A minibinder against a Zoopagales cyclin N-terminal domain-containing protein

Target sequence: MTLSKIRSLKSRLLNFGIAQDLELSTIALSYVYFEKLVLARMINKANRRLVAGVCLLLAVKVNERKERRVPQVTAKQLREREFSIYATLGFNLYISPREFMPHLERIFAQLGRSFAKQCYMSLSDRPIYAHLGYRPP

Starting binder sequence: SREAAKAVLAALWQELEAIFSEAYARAAASGNPERLQRLAKQLDIMRDMYVDIMAGDEDEASLEEFAKYFLQFKQKFLEDEEDEEDDDDDDD

This is the structural model for those sequences.
């Protein structure tokens, strides 16, 4: 898996996430999951697009509000891959703010958007990060 | 049979819910909001997968494979709960 292929996949995830009106933090989480799978040597040319898509699906499940319905019943092949990838991530989709924020800052820079303290307040609106009111950066 | 495999998976899910309830109660008593959110999300994701699997068109072999994942989750979850209790920053 080359760096240029990784950058290409990340760009596709960003464009798709923006088109689906996903939070930028959701896209950043999918980047972290994908990178962990690259380090685990689970990515090859045959599966990289599917794996990236499952990473985004898991990020949506953990970081987007439940009332935001993705109107798709998961296909049988995706259910097996989703569970397998979840298992590879240690059944833990939480990424600490210290690990996560650099990825979010890079996304903001790519979009020409200002990254400031309001990003922390926006992050605490995510159910998984509601506790950030107790632990400011 | 497919029905037997579903019954096994349902029983595993019921056991996991009990384990989650106990871990969640301990996290609430300790006042650890990060752990509470992690536990809540682990439960939400496992429930979503369980509901999706049980509503789906899975055959016996697939249901047995998912049962193995549920057992793997249980083992990892219990190991992580032990490590979290030991992770009180003894290296102050």
């Amino acid at each position: 898996m080359t760096l240029s292929k990784i950058r290409s996949l990340k760009s596709r995830l960003l464009n798709f996430g923006i088109a689906q009106d996903l939070e930028l933090s959701t896209i950043a989480l999918s980047y972290v999951y994908f990178e962990k799978l690259v380090l685990a040597r689970m990515i090859n040319k045959a599966n990289r697009r599917l794996v990236a898509g499952v990473c985004l699906l898991l990020a949506v499940k953990v970081n987007e509000r439940k009332e935001r319905r993705v109107p798709q019943v998961t296909a049988k092949q995706l259910r097996e891959r989703e569970f397998s990838i979840y298992a590879t991530l240690g059944f833990n989709l939480y990424i600490s703010p210290r690990e996560f924020m650099p990825h979010l800052e890079r996304i903001f820079a790519q979009l020409g958007r200002s990254f400031a303290k309001q990003c922390y307040m926006s992050l605490s609106d995510r159910p998984i990060y509601a506790h950030l009111g107790y632990r400011p950066p | 049979s497919r029905e037997a495999a579903k019954a096994v998976l349902a029983a595993l899910w019921q056991e996991l819910e009990a384990i989650f309830s106990e871990a969640y109660a301990r996290a609430a008593a300790s006042g650890n909001p990060e752990r509470l959110q992690r536990l809540a999300k682990q439960l939400d994701i496992m429930r979503d997968m369980y509901v999706d699997i049980m509503a789906g068109d899975e055959d016996e072999a697939s249901l047995e494979e998912f049962a193995k994942y549920f057992l793997q989750f249980k083992q990892k979850f219990l190991e992580d709960e032990e490590d979290e209790e030991d992770d009180d920053d003894d290296d102050d």

The site on this cyclin N-terminal domain-containing protein has a hydrophobic middle, formed by target V62, F83, Y86, F91 and L93. It is flanked by the target's charged K76, R79 and E80 and by its P127–L132 loop. The 92-residue binder starts out covering it with helices 2 and 3 and their connecting loop. All structures and outcomes here are computed rather than measured, so each verdict on binding is a prediction from a modeled interface.

Each mutant is built on and compared with the reference, the best design so far. Changes are always in the binder.

Mutant 1. M46K with F73R is computed to be strongly unfavorable. In the reference, binder M46 lies against target F83 and Y86, and binder F73 against target F91. The mutant cannot be placed reliably, plausibly because it would bury positive charges in this aromatic patch.

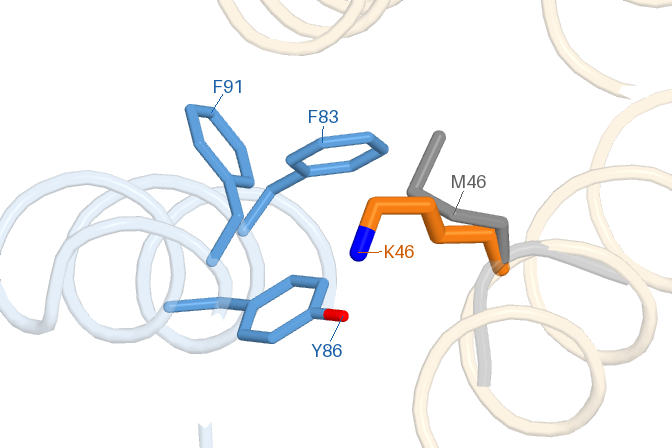
M46K, overlaid on the reference pose, with the old side chain gray, the new one orange and target F83, Y86 and F91 blue. Dashes in these pictures mark polar contacts in a single prediction; the text counts only contacts that most of the models share.

Mutant 2. K41M with Y69N is computed to be favorable and becomes the reference. On helix 2, the lysine touches target V62 and hydrogen-bonds to its backbone. Methionine gives up that bond but adds target L93, Y94 and I128, a nonpolar pocket that should suit a flexible, uncharged chain. On helix 3, asparagine keeps the tyrosine's contact with target F83 but not S84 or A87. Either change could contribute.

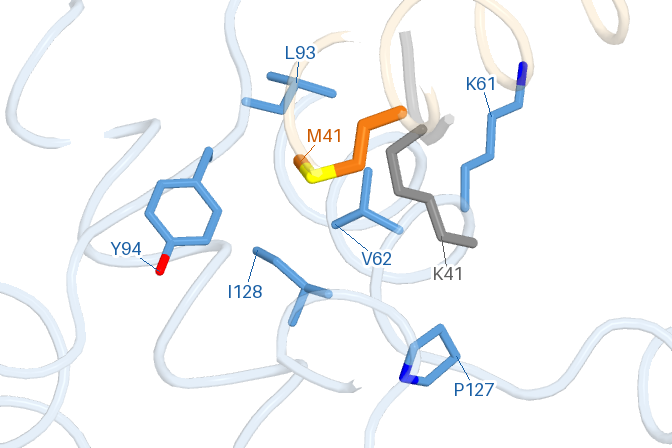
K41M beside target K61, V62, L93, Y94, P127 and I128.

Mutant 3. Together, M46E and E58Q are computed to be very unfavorable. Binder M46 rests on target Y86, whereas glutamate only grazes Y86 and F91. Glutamine at loop position 58 loses the salt bridge to target R79. The pair probably puts a charge among aromatics while removing one that has a partner.

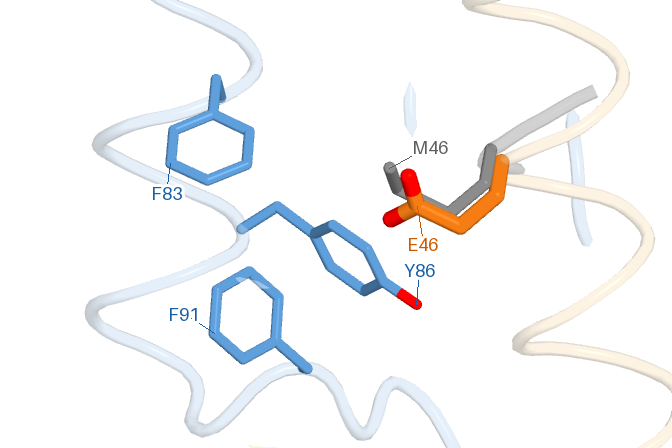
M46E near target F83, Y86 and F91.

Mutant 4. For M41P with M46L, the computed effect is strongly unfavorable. Proline retains only target V62 from the methionine's pocket and, lacking a backbone NH, may distort helix 2. Leucine shifts the contact of binder position 46 from target Y86 to F83.

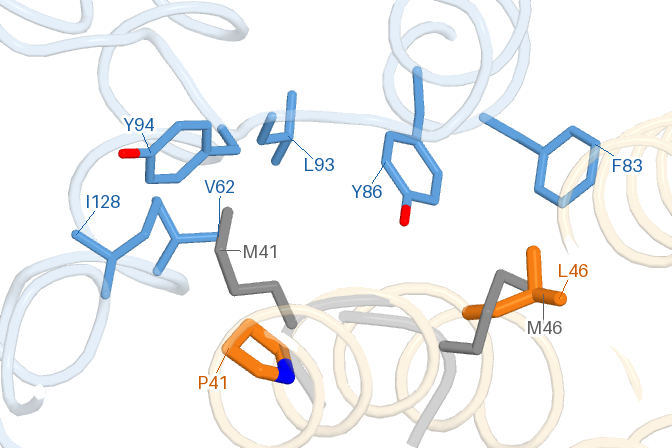
M41P and M46L with target V62, F83, Y86, L93, Y94 and I128.

Mutant 5. P33Y with I45V is computed to be roughly neutral, so the reference stands. Tyrosine loses the proline's contact with target H131, and valine keeps target Y86 while falling short of K61 and L93. Elsewhere, binder D48 pairs with target R69, while binder R47 approaches the like-charged target K66. The contacts do not clearly explain why the lost packing is tolerated.

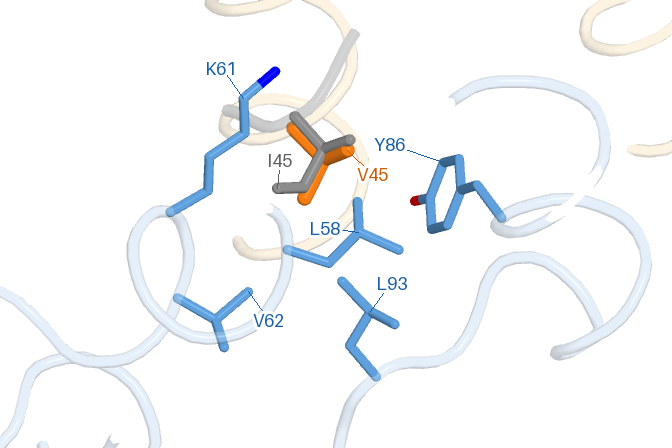
I45V among target L58, K61, V62, Y86 and L93.

Mutant 6. D52L and E58M are computed to be a highly unfavorable pair. Binder D52 hydrogen-bonds to target T74 and leans on target R79, the salt-bridge partner of binder E58. Neither replacement holds a lasting contact, suggesting that this polar edge offers little to hydrophobic side chains.

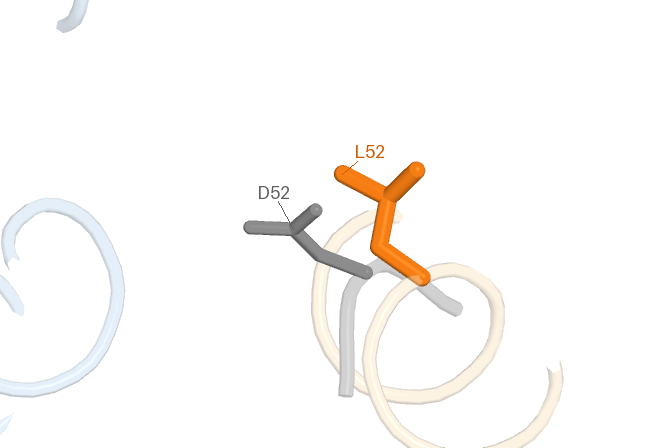
D52L, with the reference binder overlaid on the mutant's pose.

Mutant 7. D52G with F66I is computed to be unfavorable. Glycine loses the bond to target T74 and scarcely reaches R79, while isoleucine drops the phenylalanine's packing on that arginine. Binder D57 forms new salt bridges to target K76 and R79, which may cushion the loss.

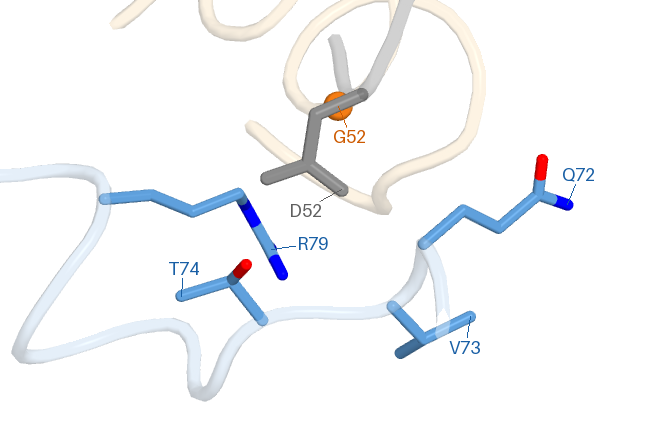
D52G beside target Q72, V73, T74 and R79.

Mutant 8. Combining E58F and N69R is computed to be very unfavorable. Arginine touches target F83 as the asparagine does, but phenylalanine merely brushes target R79 where glutamate makes a salt bridge. Binder D52 also loses its bond to target T74, so a loosened polar edge is a likely cause.

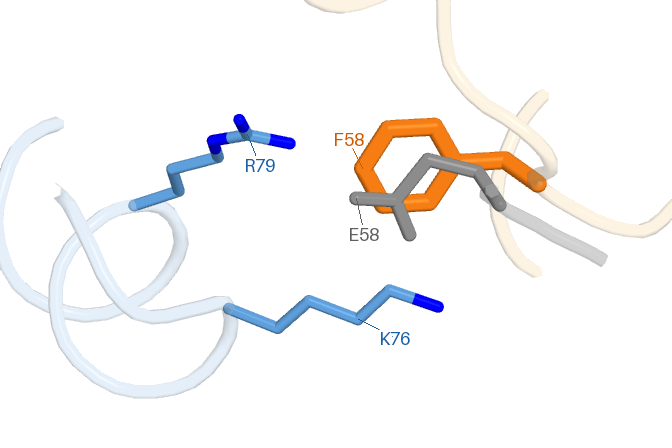
E58F near target K76 and R79.

Mutant 9. I45M with E65R is computed to be favorable, and both changes enter the reference. Methionine keeps the isoleucine's contacts with target K61, Y86 and L93 and adds V62. Binder E65 has no stable partner on the target, whereas arginine lies along target E80 and forms a salt bridge with it. Farther off, binder Y24, P33 and Q37 gain contacts with target H131, L132 and Y129, respectively. Longer reach and complementary charge may both help, though their shares cannot be separated.

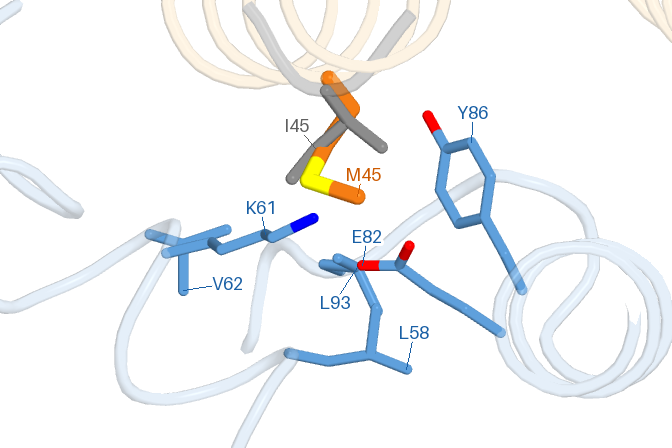
I45M among target L58, K61, V62, E82, Y86 and L93.

Mutant 10. The computed result for R38Q with M49Y is strongly unfavorable. Glutamine preserves the arginine's packing on target N92 and Y94, and tyrosine the methionine's on target E82, F83 and Y86. Both even add hydrogen bonds, so local contacts do not explain the result. Binder Y24, P33 and Q37 lose interactions with target H131 and L132, perhaps reflecting a shifted fit.

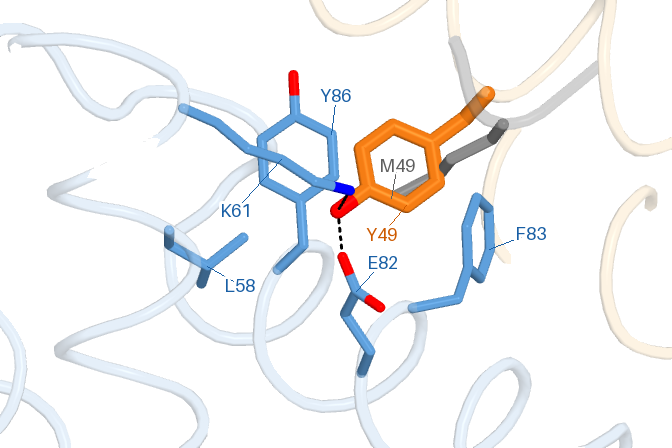
M49Y with target L58, K61, E82, F83 and Y86.

Mutant 11. D52A with F73I is computed to be highly unfavorable. Binder D52 now only skims target R79, as does alanine, and isoleucine keeps the phenylalanine's contact with target F91 while adding F83. The cost may lie in removing an acid near the arginine, or in contacts lost at target Y129, H131 and L132.

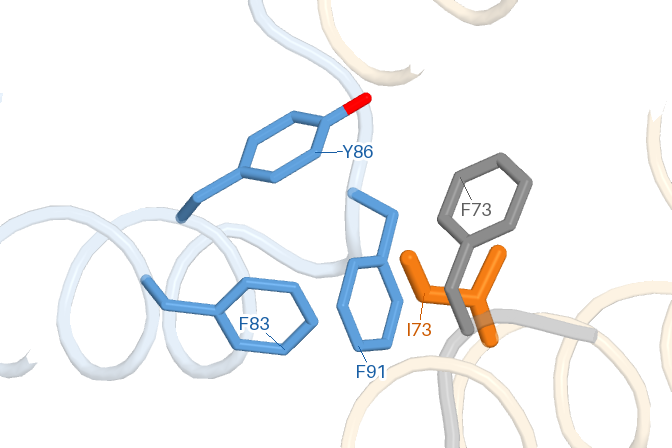
F73I beside target F83, Y86 and F91.

Mutant 12. Pairing M41F with Q42W is computed to be very unfavorable. Phenylalanine touches target V62, P127 and I128 but misses L93 and Y94, which methionine reaches. Tryptophan retains the glutamine's hydrogen bond to the backbone of target F91. Adjacent bulky side chains may keep helix 2 from seating well.

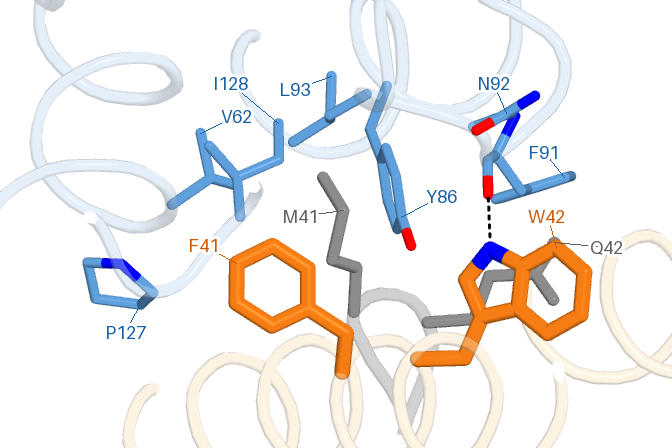
M41F and Q42W with target V62, Y86, F91, N92, L93, P127 and I128.

Mutant 13. M41F with R65K is computed to be unfavorable. The ring sits on target P127 and I128, abandoning V62, L93 and Y94, which suggests that shape matters here as well as hydrophobicity. Lysine keeps the salt bridge to target E80 but lacks the arginine's packing.

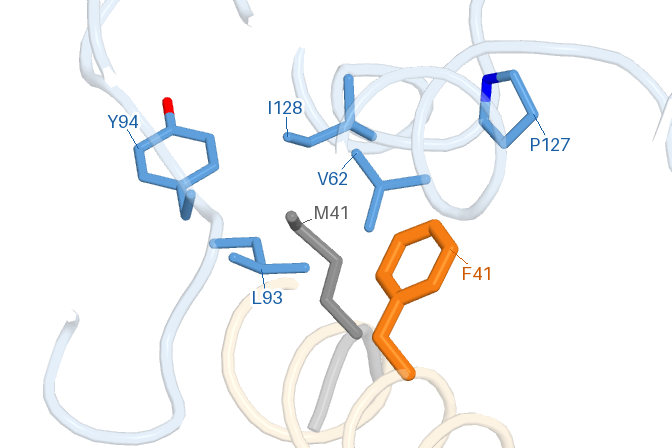
M41F near target V62, L93, Y94, P127 and I128.

Mutant 14. With E58H and F73Y, the computed effect is strongly unfavorable. Histidine gives up both the glutamate's packing on target K76 and its salt bridge to target R79. Tyrosine stays on target F91 and adds F83, so the missing acid is the more obvious suspect, although the new hydroxyl may also cost something.

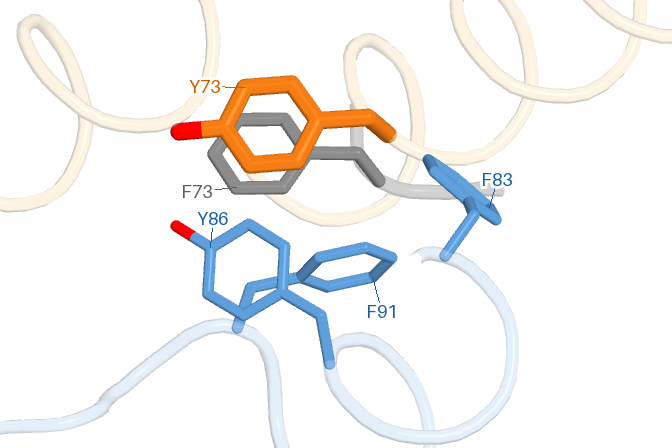
F73Y beside target F83, Y86 and F91.

Mutant 15. M41P and N69V together are computed to be highly unfavorable. Proline all but vacates the methionine's pocket, just grazing target I128. Valine keeps the asparagine's contact with target F83 and adds F91, apparently too little to compensate.

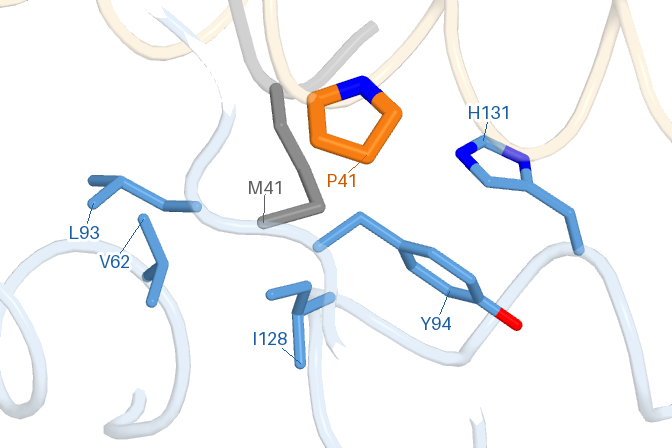
M41P with target V62, L93, Y94, I128 and H131.

Mutant 16. M41P with Q42L is computed to be very unfavorable. Of the methionine's contacts, proline retains only a glancing one with target V62. Leucine exchanges the hydrogen bond to the backbone of target F91 for packing on target Y86. An emptied pocket, a strained helix and a lost polar anchor could all contribute.

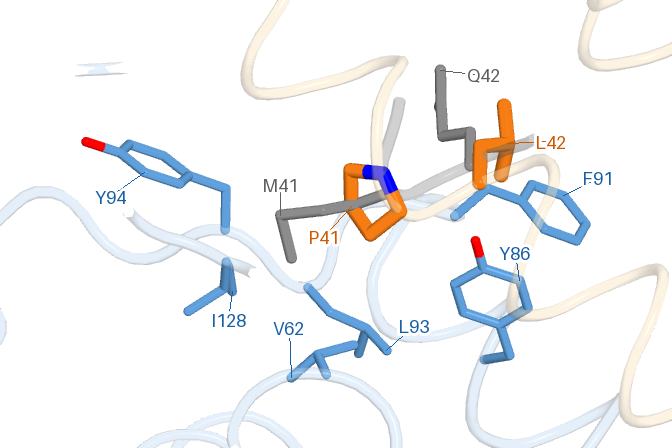
M41P and Q42L with target V62, Y86, F91, L93, Y94 and I128.

The best design overall is mutant 9, which carries K41M, I45M, E65R and Y69N. It is computed to be far more favorable than the start, and its interface is predicted with confidence.

Final sequence: SREAAKAVLAALWQELEAIFSEAYARAAASGNPERLQRLAMQLDMMRDMYVDIMAGDEDEASLERFAKNFLQFKQKFLEDEEDEEDDDDDDD

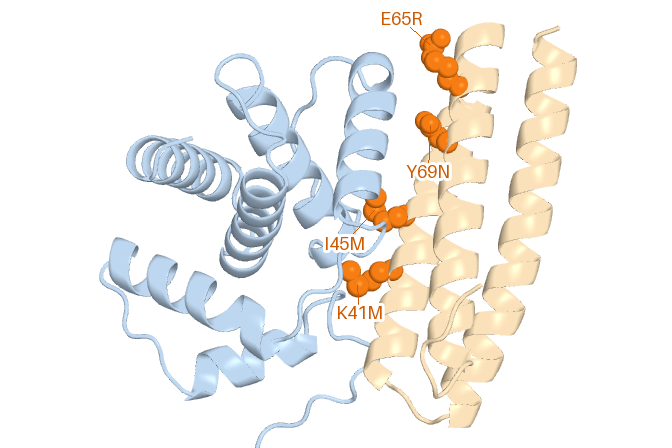
The final complex, with the target pale blue, the binder pale orange and side chains that differ from the start as orange spheres.

The predictions favor flexible, nonpolar side chains along helix 2: binder M41 among target V62, L93, Y94 and I128, and binder M45, M46 and M49 across the patch around target F83 and Y86. Binder F73 covers target F91, whose backbone hydrogen-bonds to binder Q42. At the edges they favor complementary polar groups: an acid at binder 58 for target R79, arginine at binder 65 for target E80, and hydrogen bonds from binder Y24 and Q37 to the target loop around H131.

Because the changes come in pairs, single-position preferences remain inferences. With that caution, the predictions argue against charges at binder 46 or 73, proline or phenylalanine at 41, aromatic bulk at 42 or 49, and removal of the acids at 52 and 58.